# Designing a minibinder against chloramphenicol 3-O-phosphotransferase

A leucine midway along a target helix is the landmark of this site, where nonpolar side chains from two binder helices converge. The target is chloramphenicol 3-O-phosphotransferase from Rhizobium, possibly just one domain of it, and the binder is a 94-residue miniprotein. Every structure and outcome here is a computed view of the interface, and none is a laboratory measurement.

Target sequence: MAKPSKPKKPAKINVSDEGMKSHTDALLAHTFALKENTATLEALAELISGTEKGCCTVTYDGLKRDDQFPGYTKIQCIKKAKELGGTADWLPGECAQ

Starting binder: SDEEERRKFEKIIKIIKKLIKNFDKAYKLVKEEEEEDDDDDDLEIKLSIIRTILNALKELLKLLKRSGDSSSDEVKDIAADIVEDAKELLRKSA

Folding the sequences together gives this model.
């Protein structure tokens, strides 16, 4: 009995055609809001880090090889290093090799 | 200049506060949908992602207000994580 608070009384009363349209409208509004939120968040990340692309080098403790990803912003580099379990080392410009 | 950095910092704070409000609304919408169809595991995953985003945004806001520095690697790191979570949320909502 964790959550009896939504008896769906209004939705049940209006469930025929109006309830289906209201649910569809809510899904469309939700998706649109998520797209706007993601775009706003990407703009925030650009404001914080800048849009300059450079060479992302990911290093690993105890390993002698590095991974390099050209054309990355600094934020993209930090995220990639976390995904790979390494440390980000970002520099502007092209990767050396 | 110092004035440009101050305006940038204030703009960043405003945007974070707006994002917190917007993701809180998104959480409530997905929560209402979950209550109507609570056997959908994707909805629970979406709620978890939104909560993670909200917590990270609040942490980012606290860090910025305490430090006054929007260009630290820690700030950039948190922002990068939030962007990736928002992209995953959008993929699951498509």
């Amino acid at each position: 009995m964790a959550k009896p608070s939504k008896p769906k009384k209004p939705a049940k009363i209006n469930v025929s055609d109006e309830g289906m349209k209201s649910h569809t409208d809510a899904l469309l509004a939700h998706t649109f809001a998520l797209k706007e939120n993601t775009a706003t968040l990407e703009a925030l990340a650009e404001l914080i880090s800048g849009t300059e692309k450079g060479c992302c080098t990911v290093t690993y403790d105890g390993l002698k090889r590095d991974d390099q990803f050209p054309g990355y912003t600094k934020i993209q580099c930090i995220k990639k290093a976390k995904e790979l379990g390494g440390t980000a080392d970002w520099l502007p410009g092209e990767c050396a090799q | 200049s110092d004035e440009e950095e101050r305006r940038k910092f204030e703009k960043i704070i405003k945007i974070i506060k707006k994002l917190i409000k917007n993701f809180d609304k998104a959480y409530k919408l997905v929560k209402e949908e979950e209550e109507e169809d609570d056997d959908d595991d994707d909805l629970e995953i979406k709620l978890s992602i939104i909560r993670t985003i909200l917590n990270a945004l609040k942490e980012l806001l606290k860090l910025l207000k305490r430090s006054g520095d929007s260009s630290s690697d820690e700030v950039k790191d948190i922002a990068a994580d939030i962007v990736e979570d928002a992209k995953e949320l959008l993929r699951k909502s498509a």

That leucine, target L41, belongs to a hydrophobic stripe running from L34 to L44, L47 and I48. Binder helices 1 and 3 lie along it. Helix 3 also reaches a second target helix, where I75 and I78 sit among K74, K79 and K82. Each variant is made from the best design so far, called the parent, and compared with it.

## A86L

In a word, the prediction for A86L is worse. In the parent, this helix 3 alanine rests against target T38. With leucine, the binder cannot be placed reliably, so there are no new contacts to read. A likely explanation is that the helices approach closely here, leaving room for a methyl group but little more. Alanine stays.

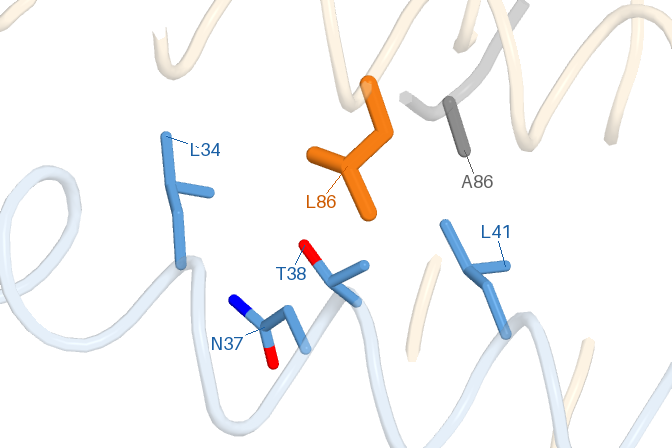
A86L beside target L34, N37, T38 and L41, with the old side chain in gray, the new one in orange and target residues in blue. In every panel, a dashed line is a polar contact in that particular model; a bond that most other predictions lack is treated as absent in the text.

## A79V

In silico, A79V should raise affinity for the target. The original alanine, on helix 3, only grazes target I48 and I75. Valine sits firmly against target A45 and I75, bridging the two target helices, although binder K76 loses its contact with target S49. The extra methyl groups probably fill a nonpolar gap that alanine leaves open. This variant becomes the parent.

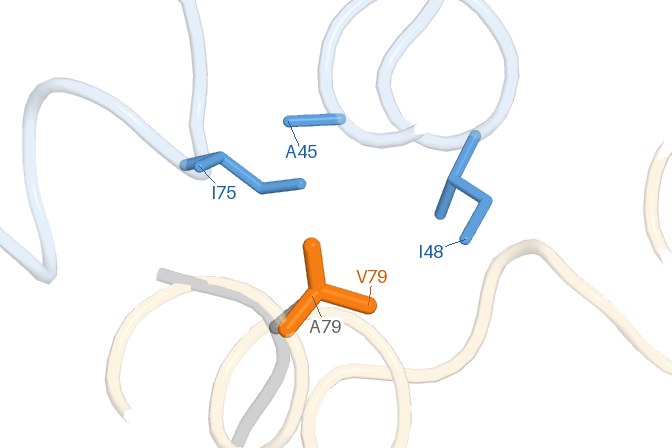
A79V with target A45, I48 and I75.

## F9Y

The predicted change in binding for F9Y is essentially nil. Neither phenylalanine nor tyrosine keeps a steady contact with the target from this helix 1 position, so the added hydroxyl presumably has no partner across the interface. The parent is unchanged.

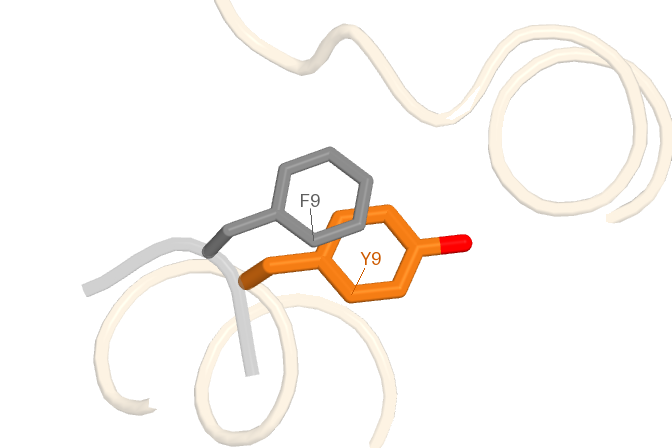
F9Y, with no target residue near enough to draw.

## I82F and K87R

Together, I82F and K87R appear to impair modelled binding severely. On the parent's helix 3, I82 leans on target L41, while K87 forms a salt bridge with target E42 and lies near the like charge of target K79. The variant has no dependable bound arrangement. Arginine preserves the charge, which makes crowding by the rigid phenyl ring a tempting explanation, but neither replacement is tested alone. Both are dropped.

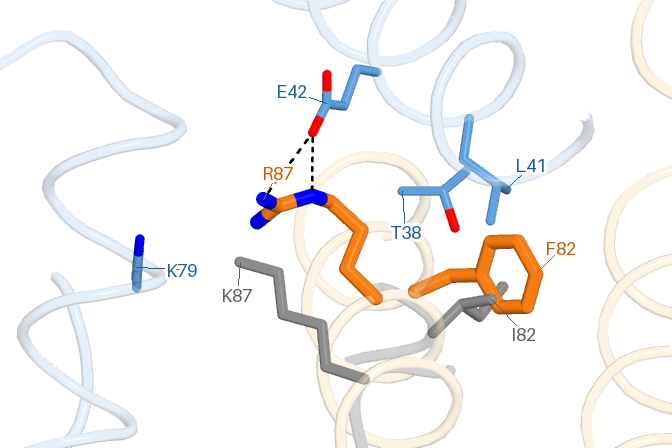
I82F and K87R with target T38, L41, E42 and K79.

## N22E

Relative to the parent, N22E does essentially nothing to predicted binding. The helix 1 asparagine hydrogen-bonds to target N37, and glutamate rests against the same residue without that bond. This suggests that the bond contributes little overall, as often happens when water can satisfy the same polar groups. The parent keeps asparagine.

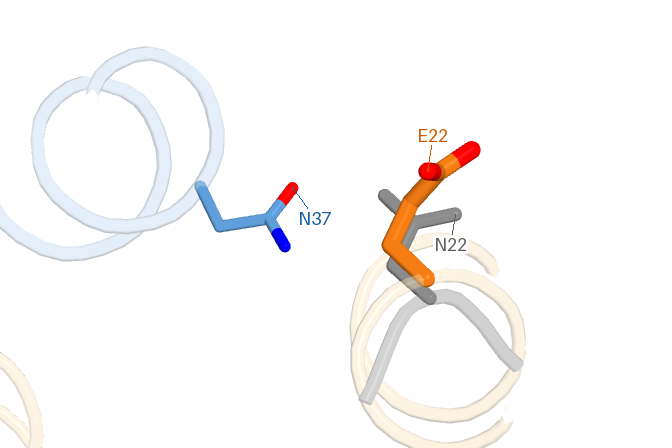
N22E next to target N37.

## L90N and S93T

Computationally, the binder carrying L90N and S93T binds less favorably than the parent. Near the end of helix 3, L90 covers target L34, K35 and T38, whereas asparagine offers only a hydrogen bond to T38. At binder position 93, a backbone hydrogen bond to target T31 gives way to threonine lying against target L34. Losing the leucine's nonpolar surface is a plausible cost, though the two effects cannot be separated. Neither replacement is kept.

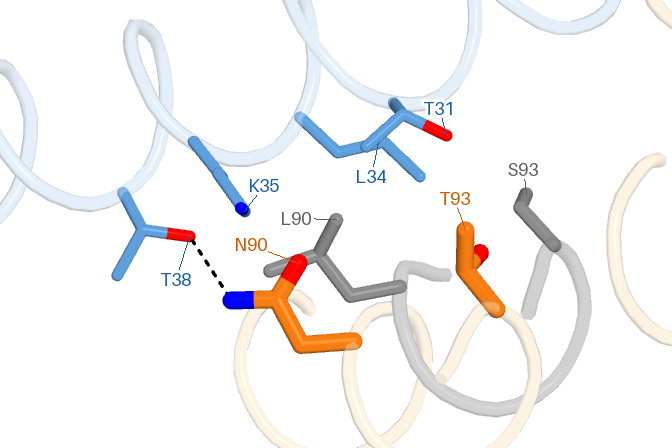
L90N and S93T with target T31, L34, K35 and T38.

## A86M and S93N

The computed verdict on A86M with S93N is, in short, worse. Methionine extends the alanine's contact with target T38 to L34 and L41. Asparagine trades the serine's backbone hydrogen bond to target T31 for a hydrogen bond to H30 and contact with L34.

Elsewhere, binder F23 leaves target L41, binder L90 leaves target K35, and binder K87 loses its salt bridge to target E42. Binder K76 also approaches the like charge of target K74. The larger side chains may win their local contacts by nudging the rest of the interface out of place. The parent stands.

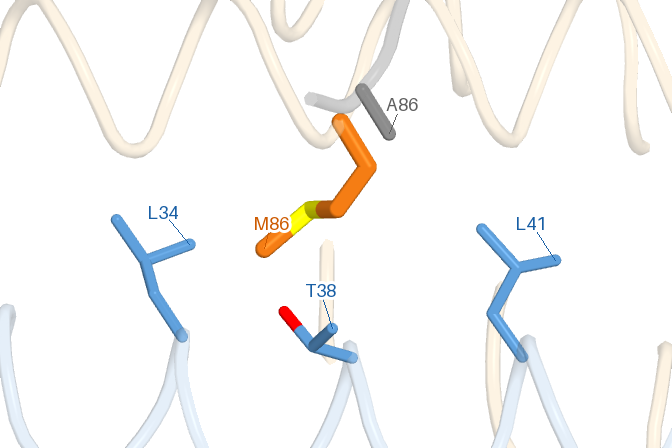
A86M with target L34, T38 and L41.

## D77S

In silico, D77S should leave affinity about where it is. Aspartate and serine alike only brush target I78 from helix 3. The aspartate has no steady salt bridge in this parent, which may explain why its charge is dispensable. The replacement is not carried forward.

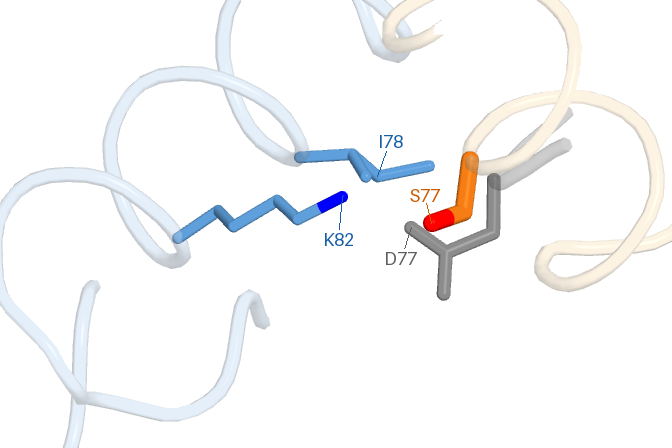
D77S with target I78 and K82.

## F23L

For F23L, the predicted change in binding is a decrease. The helix 1 phenylalanine lies against target N37 and L41, while leucine merely skims L34 and N37 and no longer reaches L41. Both side chains are hydrophobic, so the ring's reach and broad face seem to be what matters. Phenylalanine stays.

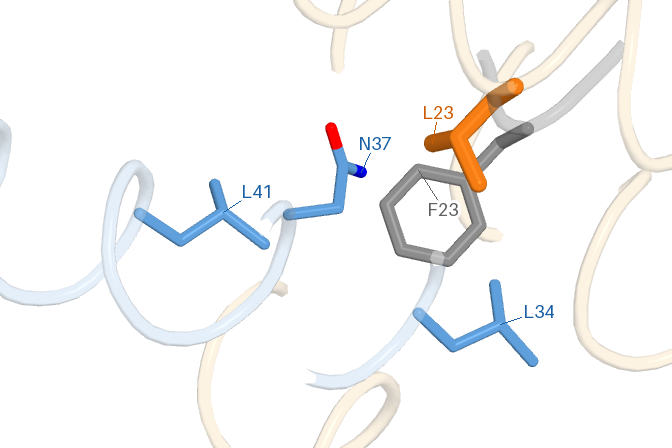
F23L with target L34, N37 and L41.

## L90P

L90P appears to weaken binding in the prediction. Leucine's contacts with target L34, K35 and T38 shrink to a glancing touch on T38. Meanwhile, binder I50 meets target L34, and the hydrogen bond between binder N22 and target N37 switches to one involving the backbone. Proline is short and lacks the amide hydrogen that a helix uses, so both lost packing and distortion of helix 3 could contribute. The variant is set aside.

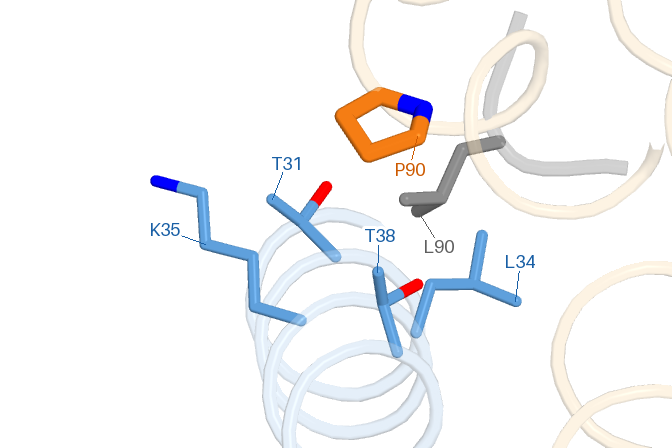
L90P with target T31, L34, K35 and T38.

## L19M

What L19M does to predicted binding is reduce it sharply. The parent's leucine, on helix 1, nestles among target N37, T40 and L41. With methionine, no trustworthy placement of the binder emerges. This is usually a mild exchange, so the result suggests a need for leucine's compact, branched shape, though the contacts cannot explain the size of the loss. Leucine is retained.

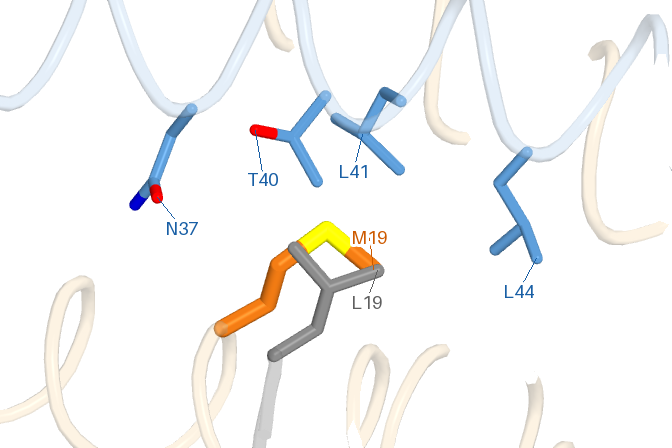
L19M with target N37, T40, L41 and L44.

## L19T

Computationally, the L19T variant binds unfavorably compared with the parent. Threonine still touches target L41 but gives up the leucine's contacts with target N37 and T40. Being shorter and partly polar, it probably underfills the space, and it is also less suited to a helix. The parent remains as it is.

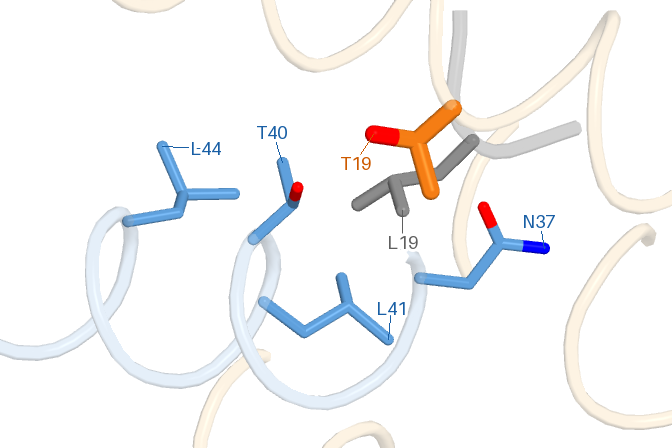
L19T with target N37, T40, L41 and L44.

## E36H

One word covers the prediction for E36H: neutral. This position on binder helix 1 makes no lasting contact with the target as either glutamate or histidine. Binder K76 regains contact with target S49, a change with no obvious link to the replacement and no apparent benefit. Histidine is not adopted.

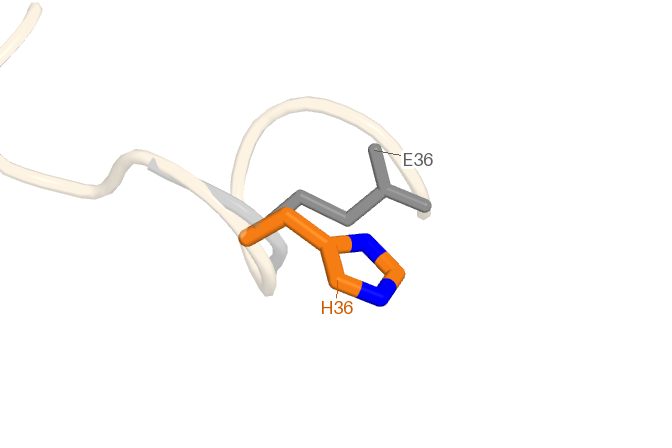
E36H, with the old binder overlaid on the new pose and no target residue close enough to show.

## K76A and A80V

In silico, K76A with A80V should raise affinity substantially. On the parent's helix 3, K76 lies against target K74 and I75, and A80 touches target I78. Afterward, A76 only skims target I48, S49, I75 and I78, while V80 settles against target I75, I78, K79 and K82. Binder V83 also gains contact with target E42.

Valine plausibly suits this patch because the lysines' hydrocarbon stems extend the nonpolar surface of the isoleucines. Removing a positive charge beside target K74 may help as well, and no variant separates the two contributions. Both replacements join A79V in the new parent.

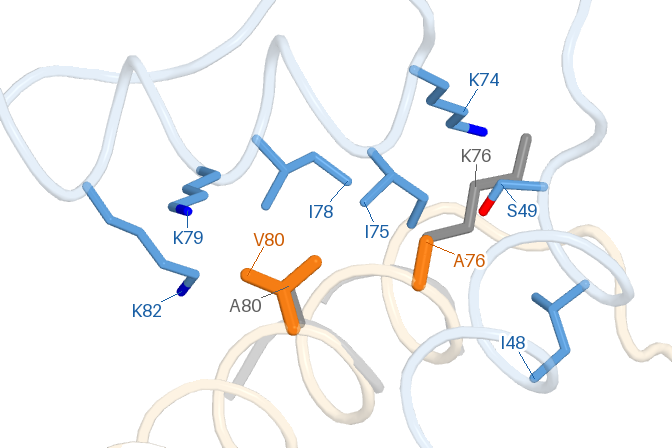
K76A and A80V with target I48, S49, K74, I75, I78, K79 and K82.

## D77S again

On this parent, the computed change in binding for D77S is negligible. The aspartate now forms a salt bridge with target K82, and serine substitutes a hydrogen bond to the same lysine. A neutral polar partner seems to serve about as well as a charged one, perhaps because water screens the charge pair. Aspartate remains.

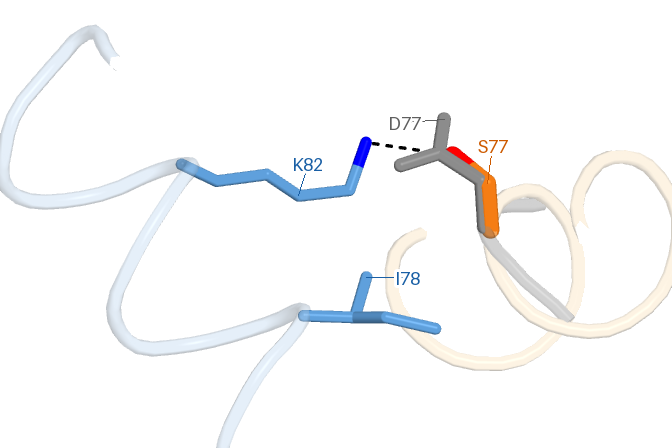
D77S beside target I78 and K82.

## A26S and S93A

A26S with S93A appears to have no real effect on modelled binding. On helix 1, A26 grazes target H30 and L34, whereas serine lies against H30 and hydrogen-bonds to it. Binder position 93 stays in faint contact with target T31 and L34 either way. The new bond may only repay the cost of taking the hydroxyl out of water. Neither replacement goes forward.

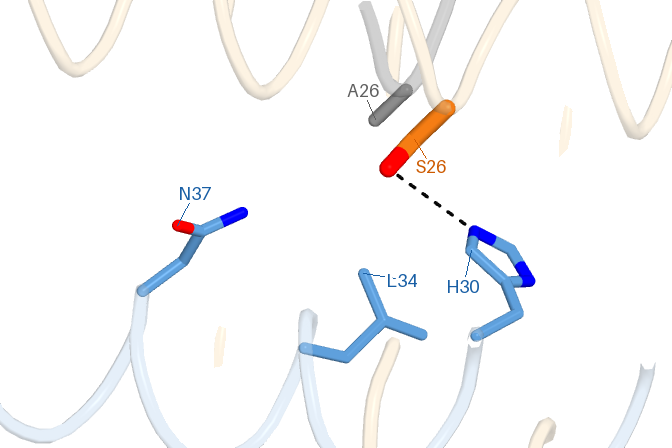
A26S with target H30, L34 and N37.

## L19Y and A86R

Relative to the parent, L19Y with A86R greatly reduces predicted binding. Binder L19 normally fits against target N37, T40 and L41, and binder A86 against target T38. The variant yields no reliable complex. Both replacements add bulk and polarity where the fit seems close, in line with earlier losses at each position, but the blame cannot be divided. Both are discarded.

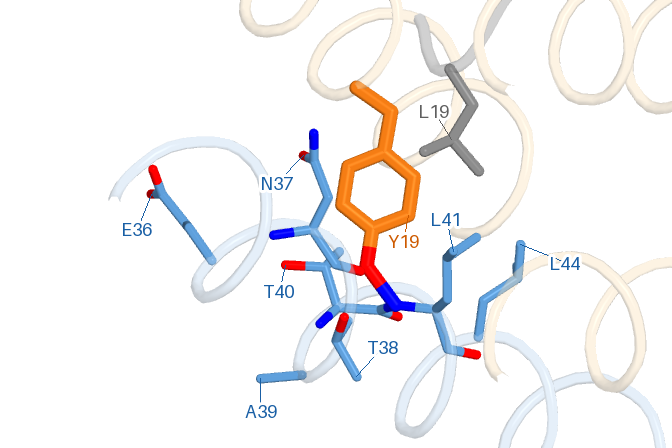
L19Y among target residues including N37, T40, L41 and L44.

## I16E and L19F

Computationally, the binder carrying I16E and L19F binds far less favorably than the parent. It also sits differently on the target. On helix 1, I16 lightly touches target L44, but the glutamate hydrogen-bonds to target H30, several turns away. Phenylalanine keeps the leucine's contacts with target T40 and L41 and exchanges N37 for L44. A charge beside the hydrophobic stripe, an oversized ring or both may disfavor the original arrangement. The parent is kept.

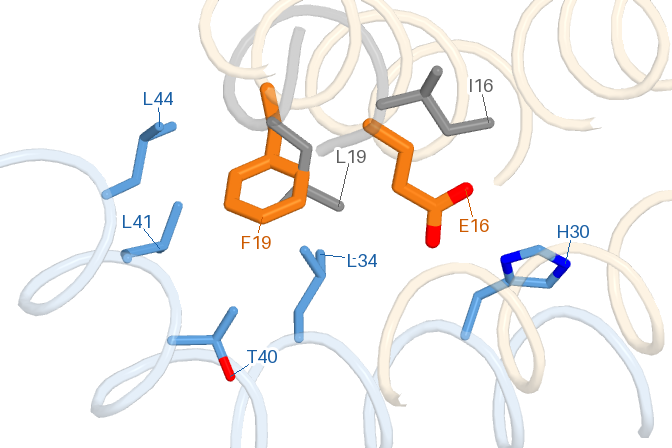
I16E and L19F with target H30, L34, T40, L41 and L44, the old binder overlaid on the new pose.

## I82V and L90Y

Summed up in a word, the prediction for I82V with L90Y is neutral. Valine preserves the isoleucine's contact with target L41. Tyrosine covers target L34 and K35 as leucine does and also reaches T31, while binder A86 gains a backbone hydrogen bond to target T38. Both replacements seem to retain the nonpolar packing, although a gain from one could mask a loss from the other. Neither is adopted.

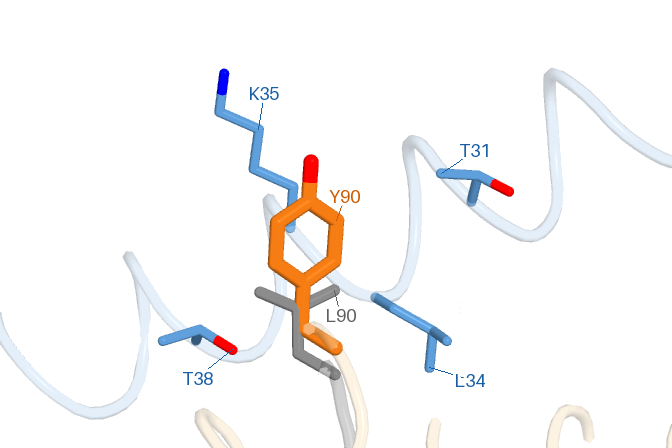
L90Y with target T31, L34, K35 and T38.

## The final design

The best design overall carries K76A, A79V and A80V, all on helix 3. It is predicted to bind far better than the starting binder, and its interface is modelled with confidence.

Final binder: SDEEERRKFEKIIKIIKKLIKNFDKAYKLVKEEEEEDDDDDDLEIKLSIIRTILNALKELLKLLKRSGDSSSDEVADIVVDIVEDAKELLRKSA

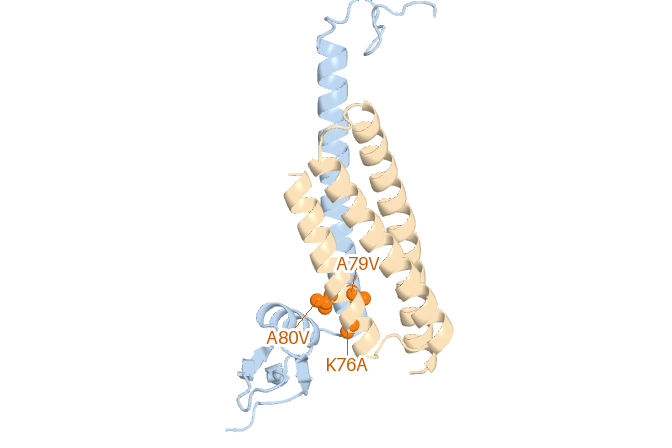
The whole final complex, with the target in pale blue, the binder in pale orange and side chains that differ from the start as orange spheres.

## What this target wants from a binder

The predictions favor a closely fitted nonpolar surface around target L41, supplied by binder L19, F23, I82 and V83. Leucine is preferred at position 19, where even methionine is very costly, and phenylalanine outperforms leucine at 23. Binder I12, I15 and V75 continue the packing toward target L44, L47 and I48, though no variant tests them.

On helix 3, the predictions favor valine at 79 and the pairing of valine at 80 with alanine at 76, which together improve the modelled fit around target A45, I75 and I78. Binder position 86, facing target T38, does best as alanine. Position 90 appears to need a sizable hydrophobic face over target L34 and K35, from leucine or, alongside I82V, tyrosine.

Around this core, binder D73, D77, D81 and E84 pair with the target's lysines, and binder K87 pairs with target E42. The polar replacements tried at binder positions 22, 26 and 77 leave predicted binding about the same, as do those at 9 and 36, away from the interface.

The predictions argue against reshaping binder position 19, shrinking 23, enlarging 86 or putting proline at 90. Paired replacements also cast doubt on a charge at 16, an aromatic ring at 82 and a small polar residue at 90. They favor adding modest nonpolar bulk where helix 3 meets the second target helix, while preserving the fit around target L41.